Designing a minibinder against a DUF1844 protein

The target is a DUF1844 domain-containing protein from Alphaproteobacteria.

Target sequence: MMGTNTEERLAALEQAHQFQNGQIEALGIALASTVALLREIPPFAAQTLLVKQLEALAMAHSPLPDEHHTRGFHQTLTAIAGNLKADLEEN

Starting binder sequence: MDEIEIVEVTIEVDSELDEEEFLEIALEFLYEFADDEELQFEELIAFFRTYDGYKTFFVLFKLFNEDDGDYGLFNILITVDEDNELYITLFIN

Modelled complex:
């Protein structure tokens, strides 16, 4: 009884941990790229290139082989790129 | 063009690498890929992370030639799995 519930909770926590770590990696890359691009080229061009880079990374091999890490990494990059792309189209 | 080319390569390494060694590997890969000794690379930012025995290295380069001007911005993602295999992904604009 308690052992089965405990094992299920541990597995869920490990999956959530891996997913969140994938999100952290994606956010780190996006932040670093944003800072570097804004220092080198005008904001509109930087945002345009950033969208393309993040979309490409969302389709590339993820940093870790874990499926939950990969899901967190790709989903976060896709979401950031999508938000930035929508912003470009409004302005 | 507006498309980004992705080139992925796997290299097995014998030893644990630090951030400077990751940068050296990234530069060697770029020189081999570009096949042009007049090209210069300027590191704009690097992001090195260690997590649960895995290491990742992300770097954004400015690629240029003194005679021809700027060629663009390139980034490399390198990951090292638990078997010390490097996965190198190059994004070319």
């Amino acid at each position: 009884m308690m052992g089965t519930n405990t094992e299920e909770r541990l597995a869920a926590l490990e999956q959530a941990h891996q997913f969140q770590n994938g999100q952290i990696e994606a956010l780190g890359i996006a932040l670093a790229s944003t800072v570097a691009l804004l220092r080198e080229i005008p904001p509109f061009a930087a945002q345009t290139l950033l969208v393309k880079q993040l979309e490409a990374l969302a389709m590339a091999h993820s940093p870790l082989p874990d499926e939950h890490h990969t899901r967190g990494f790709h989903q976060t990059l896709t979401a950031i790129a999508g938000n930035l792309k929508a912003d470009l189209e409004e302005n | 063009m507006d498309e980004i080319e992705i080139v992925e390569v796997t290299i097995e390494v014998d030893s644990e690498l630090d951030e400077e060694e990751f940068l050296e590997i990234a530069l060697e890969f770029l020189y081999e890929f570009a096949d042009d000794e007049e090209l210069q690379f300027e590191e704009l930012i690097a992001f090195f992370r260690t997590y649960d025995g895995y290491k990742t290295f992300f770097v954004l380069f400015k690629l240029f030639n003194e005679d021809d001007g700027d060629y663009g911005l390139f980034n490399i993602l390198i990951t090292v799995d638990e078997d010390n295999e490097l996965y190198i992904t190059l994004f070319i604009n």

Every structure and every effect on binding here is computed rather than measured, and reflects how a structure prediction model judges the interface.

1. What does Asp52Gln, which removes a negative charge from a binder loop, do? Result: predicted binding is essentially unchanged, and the starting design stays. Neither version can be placed on the target with confidence, so there are no reliable contacts to compare.

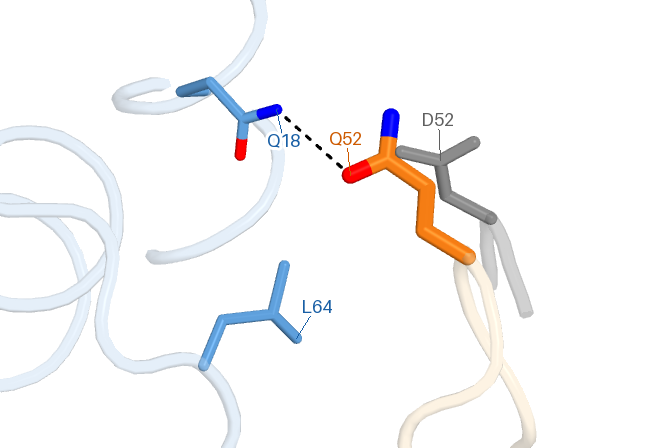
Asp52Gln, with the old side chain in gray, the new one in orange, and target Gln18 and Leu64 in blue. Throughout, dashed lines are the polar contacts of just the one model drawn; the description keeps to bonds found in a majority of the models.

2. How does the binder fare with Arg49Glu and Tyr51His in strand 2, plus Tyr54His in strand 3? Result: predicted binding is weaker, and the changes are dropped. They reverse a charge and shrink two aromatic side chains, but without a dependable model of either complex, the cause remains open.

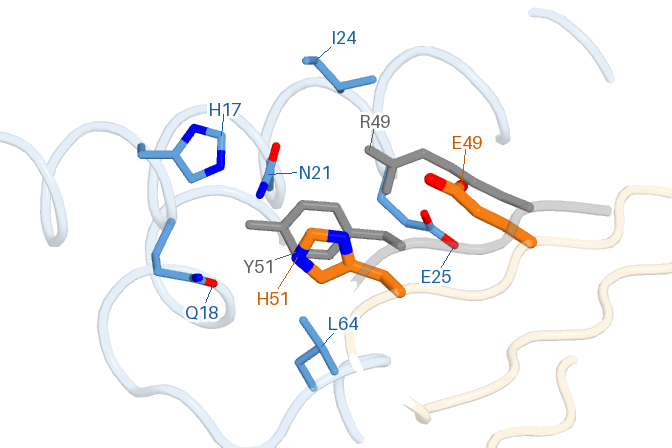
Tyr51His and Arg49Glu, shown with target His17, Gln18, Asn21, Ile24, Glu25 and Leu64.

3. What about Lys62Thr, in strand 3? Result: predicted affinity holds about level, so Lys62 stays. A short polar side chain replaces a long, positively charged one, and the binder's placement remains uncertain.

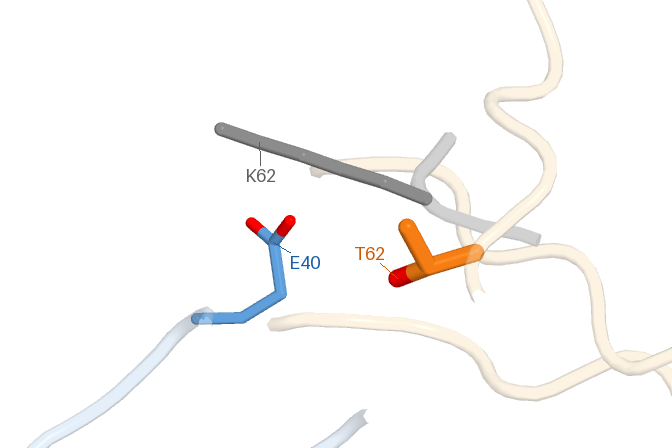
Lys62Thr, shown with target Glu40.

4. Does Ile6Leu, which reshapes a hydrophobic side chain in strand 1, make a difference? Result: predicted binding is much the same, and the change is not kept. Neither isomer yields a convincing arrangement of the two proteins.

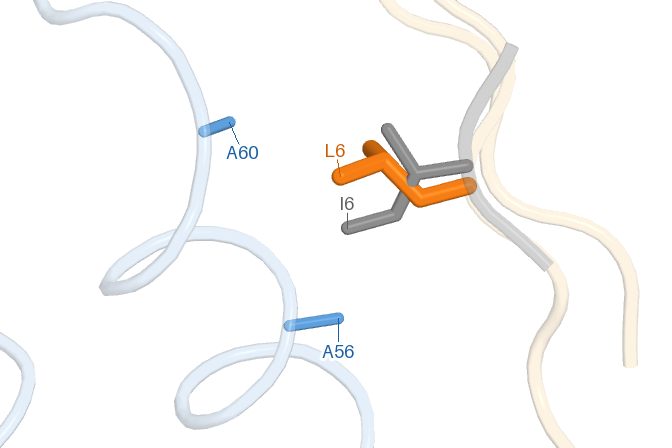
Ile6Leu, shown with target Ala56 and Ala60.

5. What happens with Phe47Met in strand 2 and Tyr87Lys in strand 5? Result: the pair is predicted to weaken binding, leaving the starting design as the best design so far. Two rings give way to flexible chains, but there are still no trustworthy contacts to explain the loss.

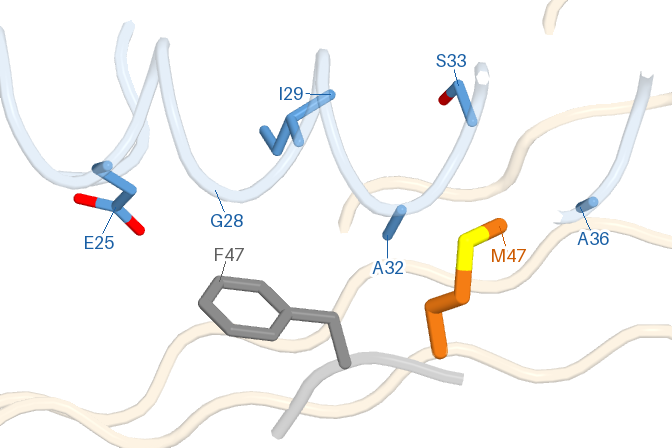
Phe47Met, shown with target Glu25, Gly28, Ile29, Ala32, Ser33 and Ala36.

6. What if those positions take Phe47Tyr and Tyr87Thr, together with the loop change Asp52Gln? Result: predicted binding is stronger, and all three changes carry forward. The binder now has a well-defined place on the target. Its Tyr47 hydrogen-bonds to target Glu25 and rests against Gly28 and Ile29, while its Gln52 hydrogen-bonds to target Gln18. Binder Thr87 has no consistent partner. Asp52Gln did little alone, so at least one other change probably matters. The added hydroxyl of Tyr47 is a plausible contributor, though this variant does not isolate it.

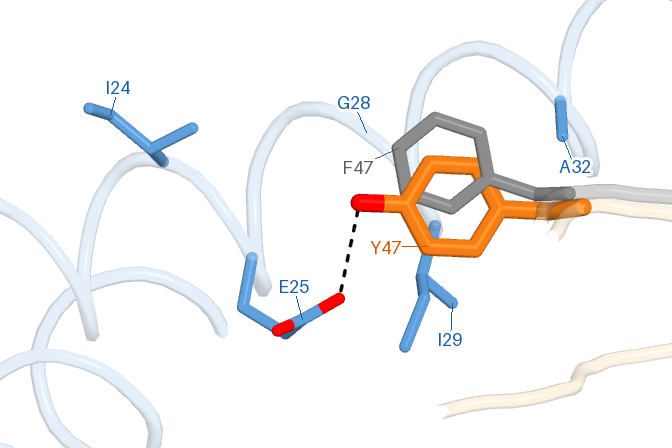
Phe47Tyr, shown with target Ile24, Glu25, Gly28, Ile29 and Ala32.

7. How does this design respond to Tyr51Ser, in strand 2? Result: predicted affinity falls sharply, so Tyr51 stays. The tyrosine hydrogen-bonds to target His17 and Asn21 and lies against both, as well as Leu64. With serine, the whole binder's placement becomes uncertain again. Serine keeps a hydroxyl, which suggests that the ring's reach and packing surface are what count.

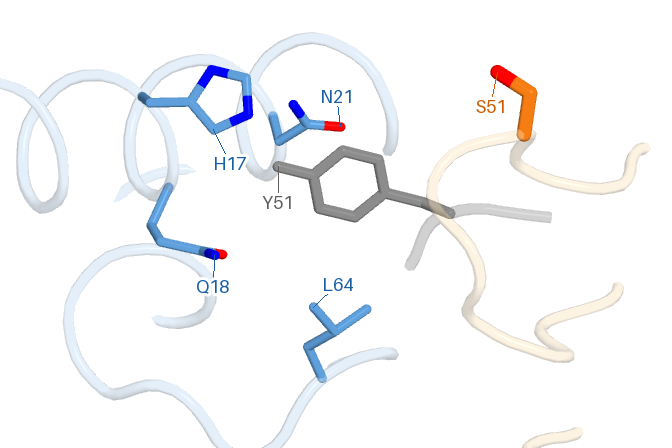
Tyr51Ser laid onto the earlier design's pose, with target His17, Gln18, Asn21 and Leu64.

8. What comes of combining Gln52Phe in the loop, Phe58Met in strand 3 and Thr89Val in strand 5? Result: predicted binding is greatly reduced, and none is kept. Beforehand, binder Gln52 hydrogen-bonds to target Gln18, Phe58 sits against target Ile29 and Leu57, and Thr89 just grazes target Ala60. Afterward, the complex cannot be modelled reliably. Taking a ring away from a hydrophobic patch may be costly, but the other changes could share the blame.

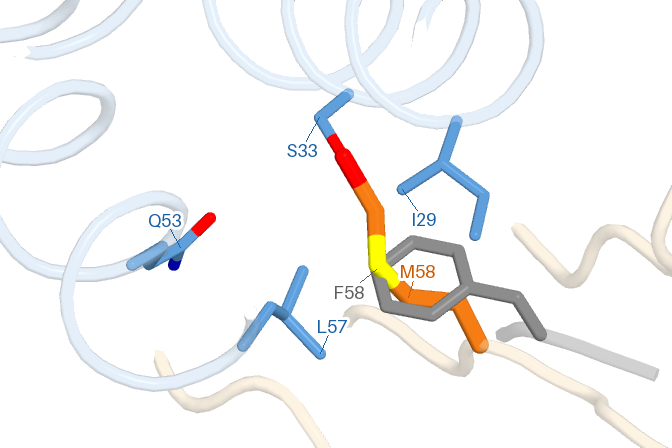
Phe58Met, shown with target Ile29, Ser33, Gln53 and Leu57.

9. What is the effect of Leu73Phe, in strand 4? Result: it is predicted to strengthen binding and joins the best design so far. Leucine meets only target Leu49, whereas phenylalanine also reaches Leu37, Glu40 and Ile41. The larger ring appears to cover this mostly hydrophobic patch more fully, enough to outweigh a lost hydrogen bond between binder Asn75 and target Gln53.

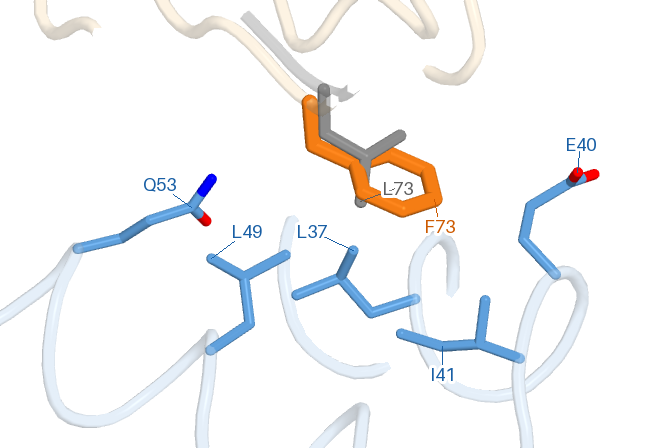
Leu73Phe, shown with target Leu37, Glu40, Ile41, Leu49 and Gln53.

10. How does Thr56Arg, in strand 3, play out? Result: predicted affinity rises, and Arg56 is kept. Threonine touches target Glu25 and Pro63. Arginine lies along target Glu25 and Leu64, forming a salt bridge with the glutamate and a hydrogen bond with Ser62, so its length and charge seem well suited here. The binder also shifts. Its Tyr47 loses the hydrogen bond to target Glu25, its Ile45 replaces Leu44 against target Glu40, and its Ala46 replaces Ile45 against target Ala32. Binder Glu43 ends up near the like-charged target Glu40.

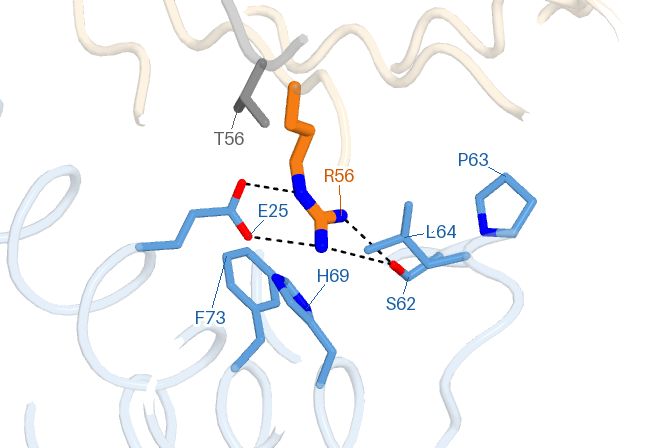
Thr56Arg, shown with target Glu25, Ser62, Pro63, Leu64, His69 and Phe73.

11. What do Glu43Asp and Phe48Ala in strand 2 do alongside Phe91Leu in strand 5? Result: predicted binding is reduced, and the variant is set aside. Asp43 avoids the close approach to target Glu40, but Ala48 gives up the ring's contacts with target Glu25 and Gly28. Leu91 holds on to target Ala56 and Leu57 while losing Ala60. The lost packing may outweigh the gains elsewhere: binder Glu8 hydrogen-bonds to the backbone of target His61, binder Asn75 bonds to target Gln53, and binder Tyr51 meets target His69.

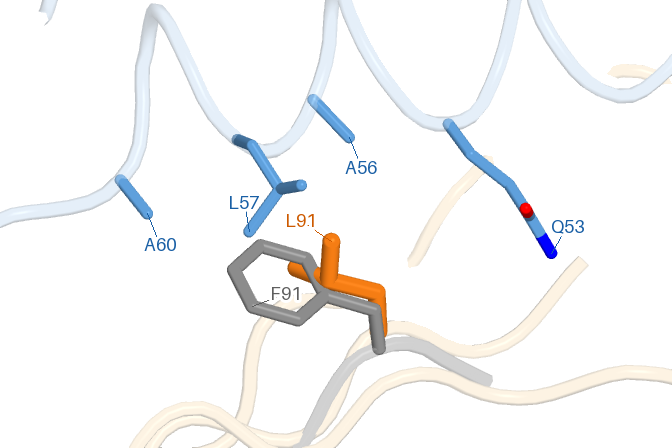
Phe91Leu, shown with target Gln53, Ala56, Leu57 and Ala60.

12. What follows from Tyr54Arg in strand 3, with the loop changes Gln52Lys and Asn93Leu? Result: predicted binding is far weaker, and all three are dropped. Binder Gln52 and Asn93 only brush the target, whereas Lys52 forms a salt bridge with target Glu14, and Leu93 touches target Gln53 and makes a backbone hydrogen bond to target Lys52. However, binder Tyr54 covers target Leu64, Pro65 and His69, and arginine retains only Pro65. The binder shifts too, rearranging its strand 2 contacts. Losing the ring may be the main cost, though it is not tested alone.

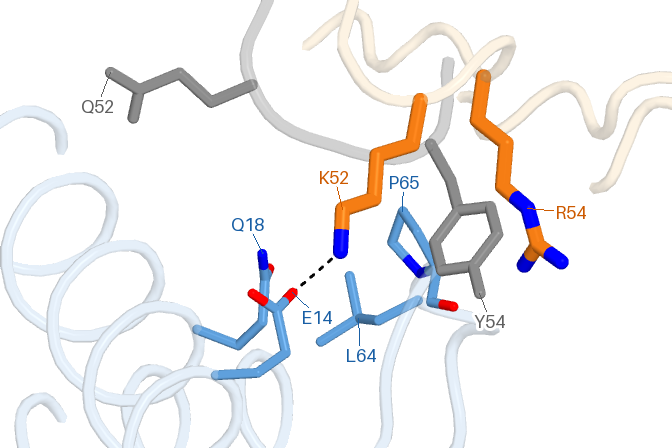
Tyr54Arg and Gln52Lys, with the old binder laid onto the new pose, beside target Glu14, Gln18, Leu64 and Pro65.

13. Does Leu44Val, in strand 2, make a difference? Result: predicted binding is improved, and Val44 carries forward. Neither side chain touches the target consistently, and the only new contact is between binder Ile4 and target Gln53. Valine generally suits strands, but the contacts do not clearly explain the gain.

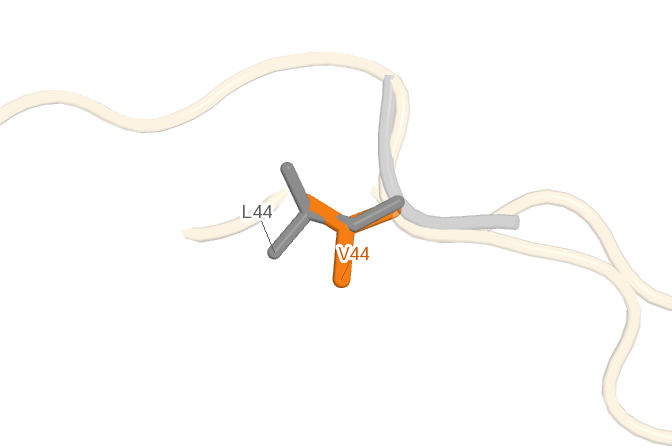
Leu44Val, with no target residue close enough to be drawn.

14. What about Ile45Ala in strand 2 together with Phe58Trp in strand 3? Result: the pair is predicted to boost binding, and both are kept. Ile45 leans on target Ala36 and Glu40, while Ala45 sits against target Ala32. Trp58 preserves the phenylalanine's contact with target Ile29 and adds Ser33. Nearby, binder Val44 gains target Ala36, and binder Tyr47 gains target Glu25 and Gly28, as binder Ala46 and Phe48 give up some packing. Binder Glu43 no longer crowds target Glu40. Pairing a smaller side chain with a larger one may seat the sheet better on the helix, but neither change can be credited alone.

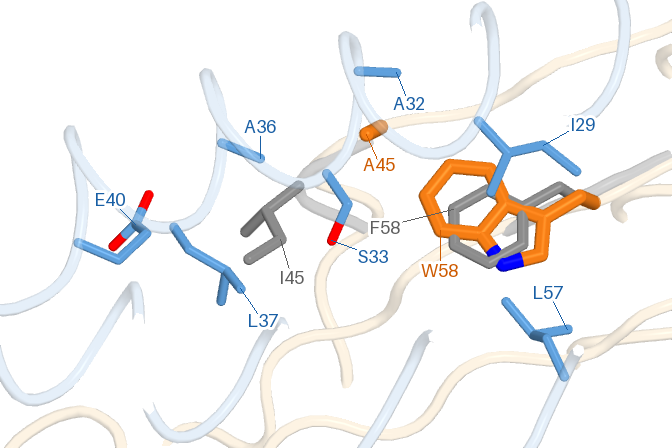
Phe58Trp and Ile45Ala, shown with target Ile29, Ala32, Ser33, Ala36, Leu37, Glu40 and Leu57.

15. How does the design respond to Phe91Ile, in strand 5? Result: predicted binding is about the same, so Phe91 stays. Isoleucine keeps target Ala56 and Leu57 but misses Ala60. Binder Leu77 gains contact with target Phe73, while binder Tyr51 loses its hydrogen bond to target Glu25 and binder Thr79 parts from target Leu64. A ring seems optional here, which hints that variant 11 may have suffered more from its other changes.

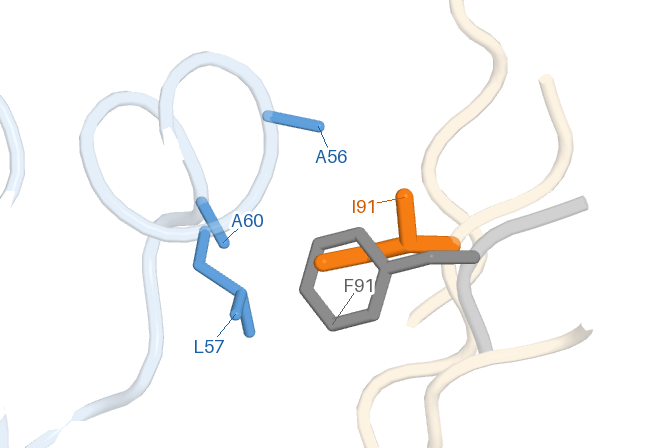
Phe91Ile, shown with target Ala56, Leu57 and Ala60.

16. What does Tyr51Ser do in strand 2 of the current design? Result: it is predicted to diminish binding, and Tyr51 is retained. The tyrosine now rests against target Asn21 and His69 and hydrogen-bonds to Glu25, whereas serine scarcely reaches Asn21. Binder Arg49 picks up target Asn21 and Ile24, but binder Tyr54 loses its hydrogen bond to target Gln18 and binder Thr79 leaves target Leu64. The penalty is milder than in variant 7, perhaps because the rest of the interface now holds the binder in place.

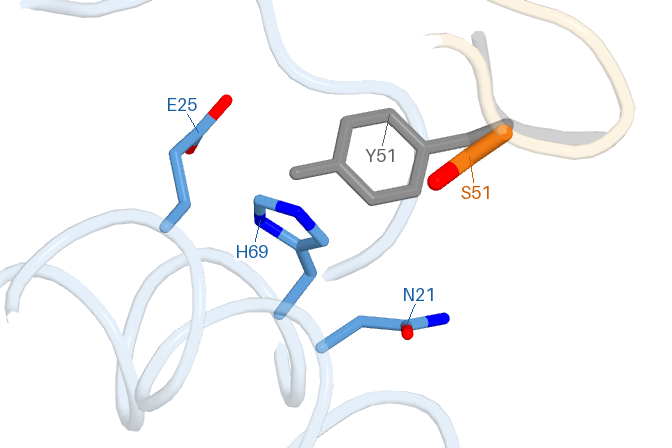
Tyr51Ser, shown with target Asn21, Glu25 and His69.

The best design overall is variant 14, with a confidently modelled interface and far stronger predicted binding than the start. It carries Leu44Val, Ile45Ala, Phe47Tyr, Asp52Gln, Thr56Arg, Phe58Trp, Leu73Phe and Tyr87Thr.

Final binder sequence: MDEIEIVEVTIEVDSELDEEEFLEIALEFLYEFADDEELQFEEVAAYFRTYQGYKRFWVLFKLFNEDDGDYGFFNILITVDEDNELTITLFIN

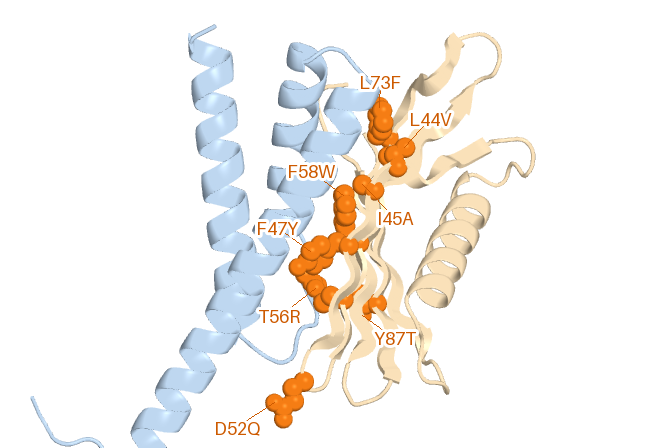
The final complex, with the target in pale blue, the binder in pale orange and the side chains that differ from the start as orange spheres.

For this target, the predictions favor a sheet that lays large hydrophobic side chains across the helices. Binder Phe73 is the clearest case, covering target Leu37, Ile41 and Leu49. Position 91 accepts phenylalanine or isoleucine against target Ala56 and Leu57. Binder Tyr47 and Trp58 meet target Ile29, while the smaller Val44 and Ala45 face target Ala36 and Ala32, although of these four only Val44 is tested alone.

Around target Glu25 and the loop containing Leu64, the predictions favor long side chains that can both pack and make polar bonds. That means arginine at binder position 56 for the salt bridge, tyrosine at 51 and probably tyrosine at 54. They argue against trimming Tyr51 to serine and, less certainly, against removing the binder's rings at 48, 54 and 58. Variants that trade aromatic packing for new hydrogen bonds or a salt bridge elsewhere can still be predicted to bind more weakly.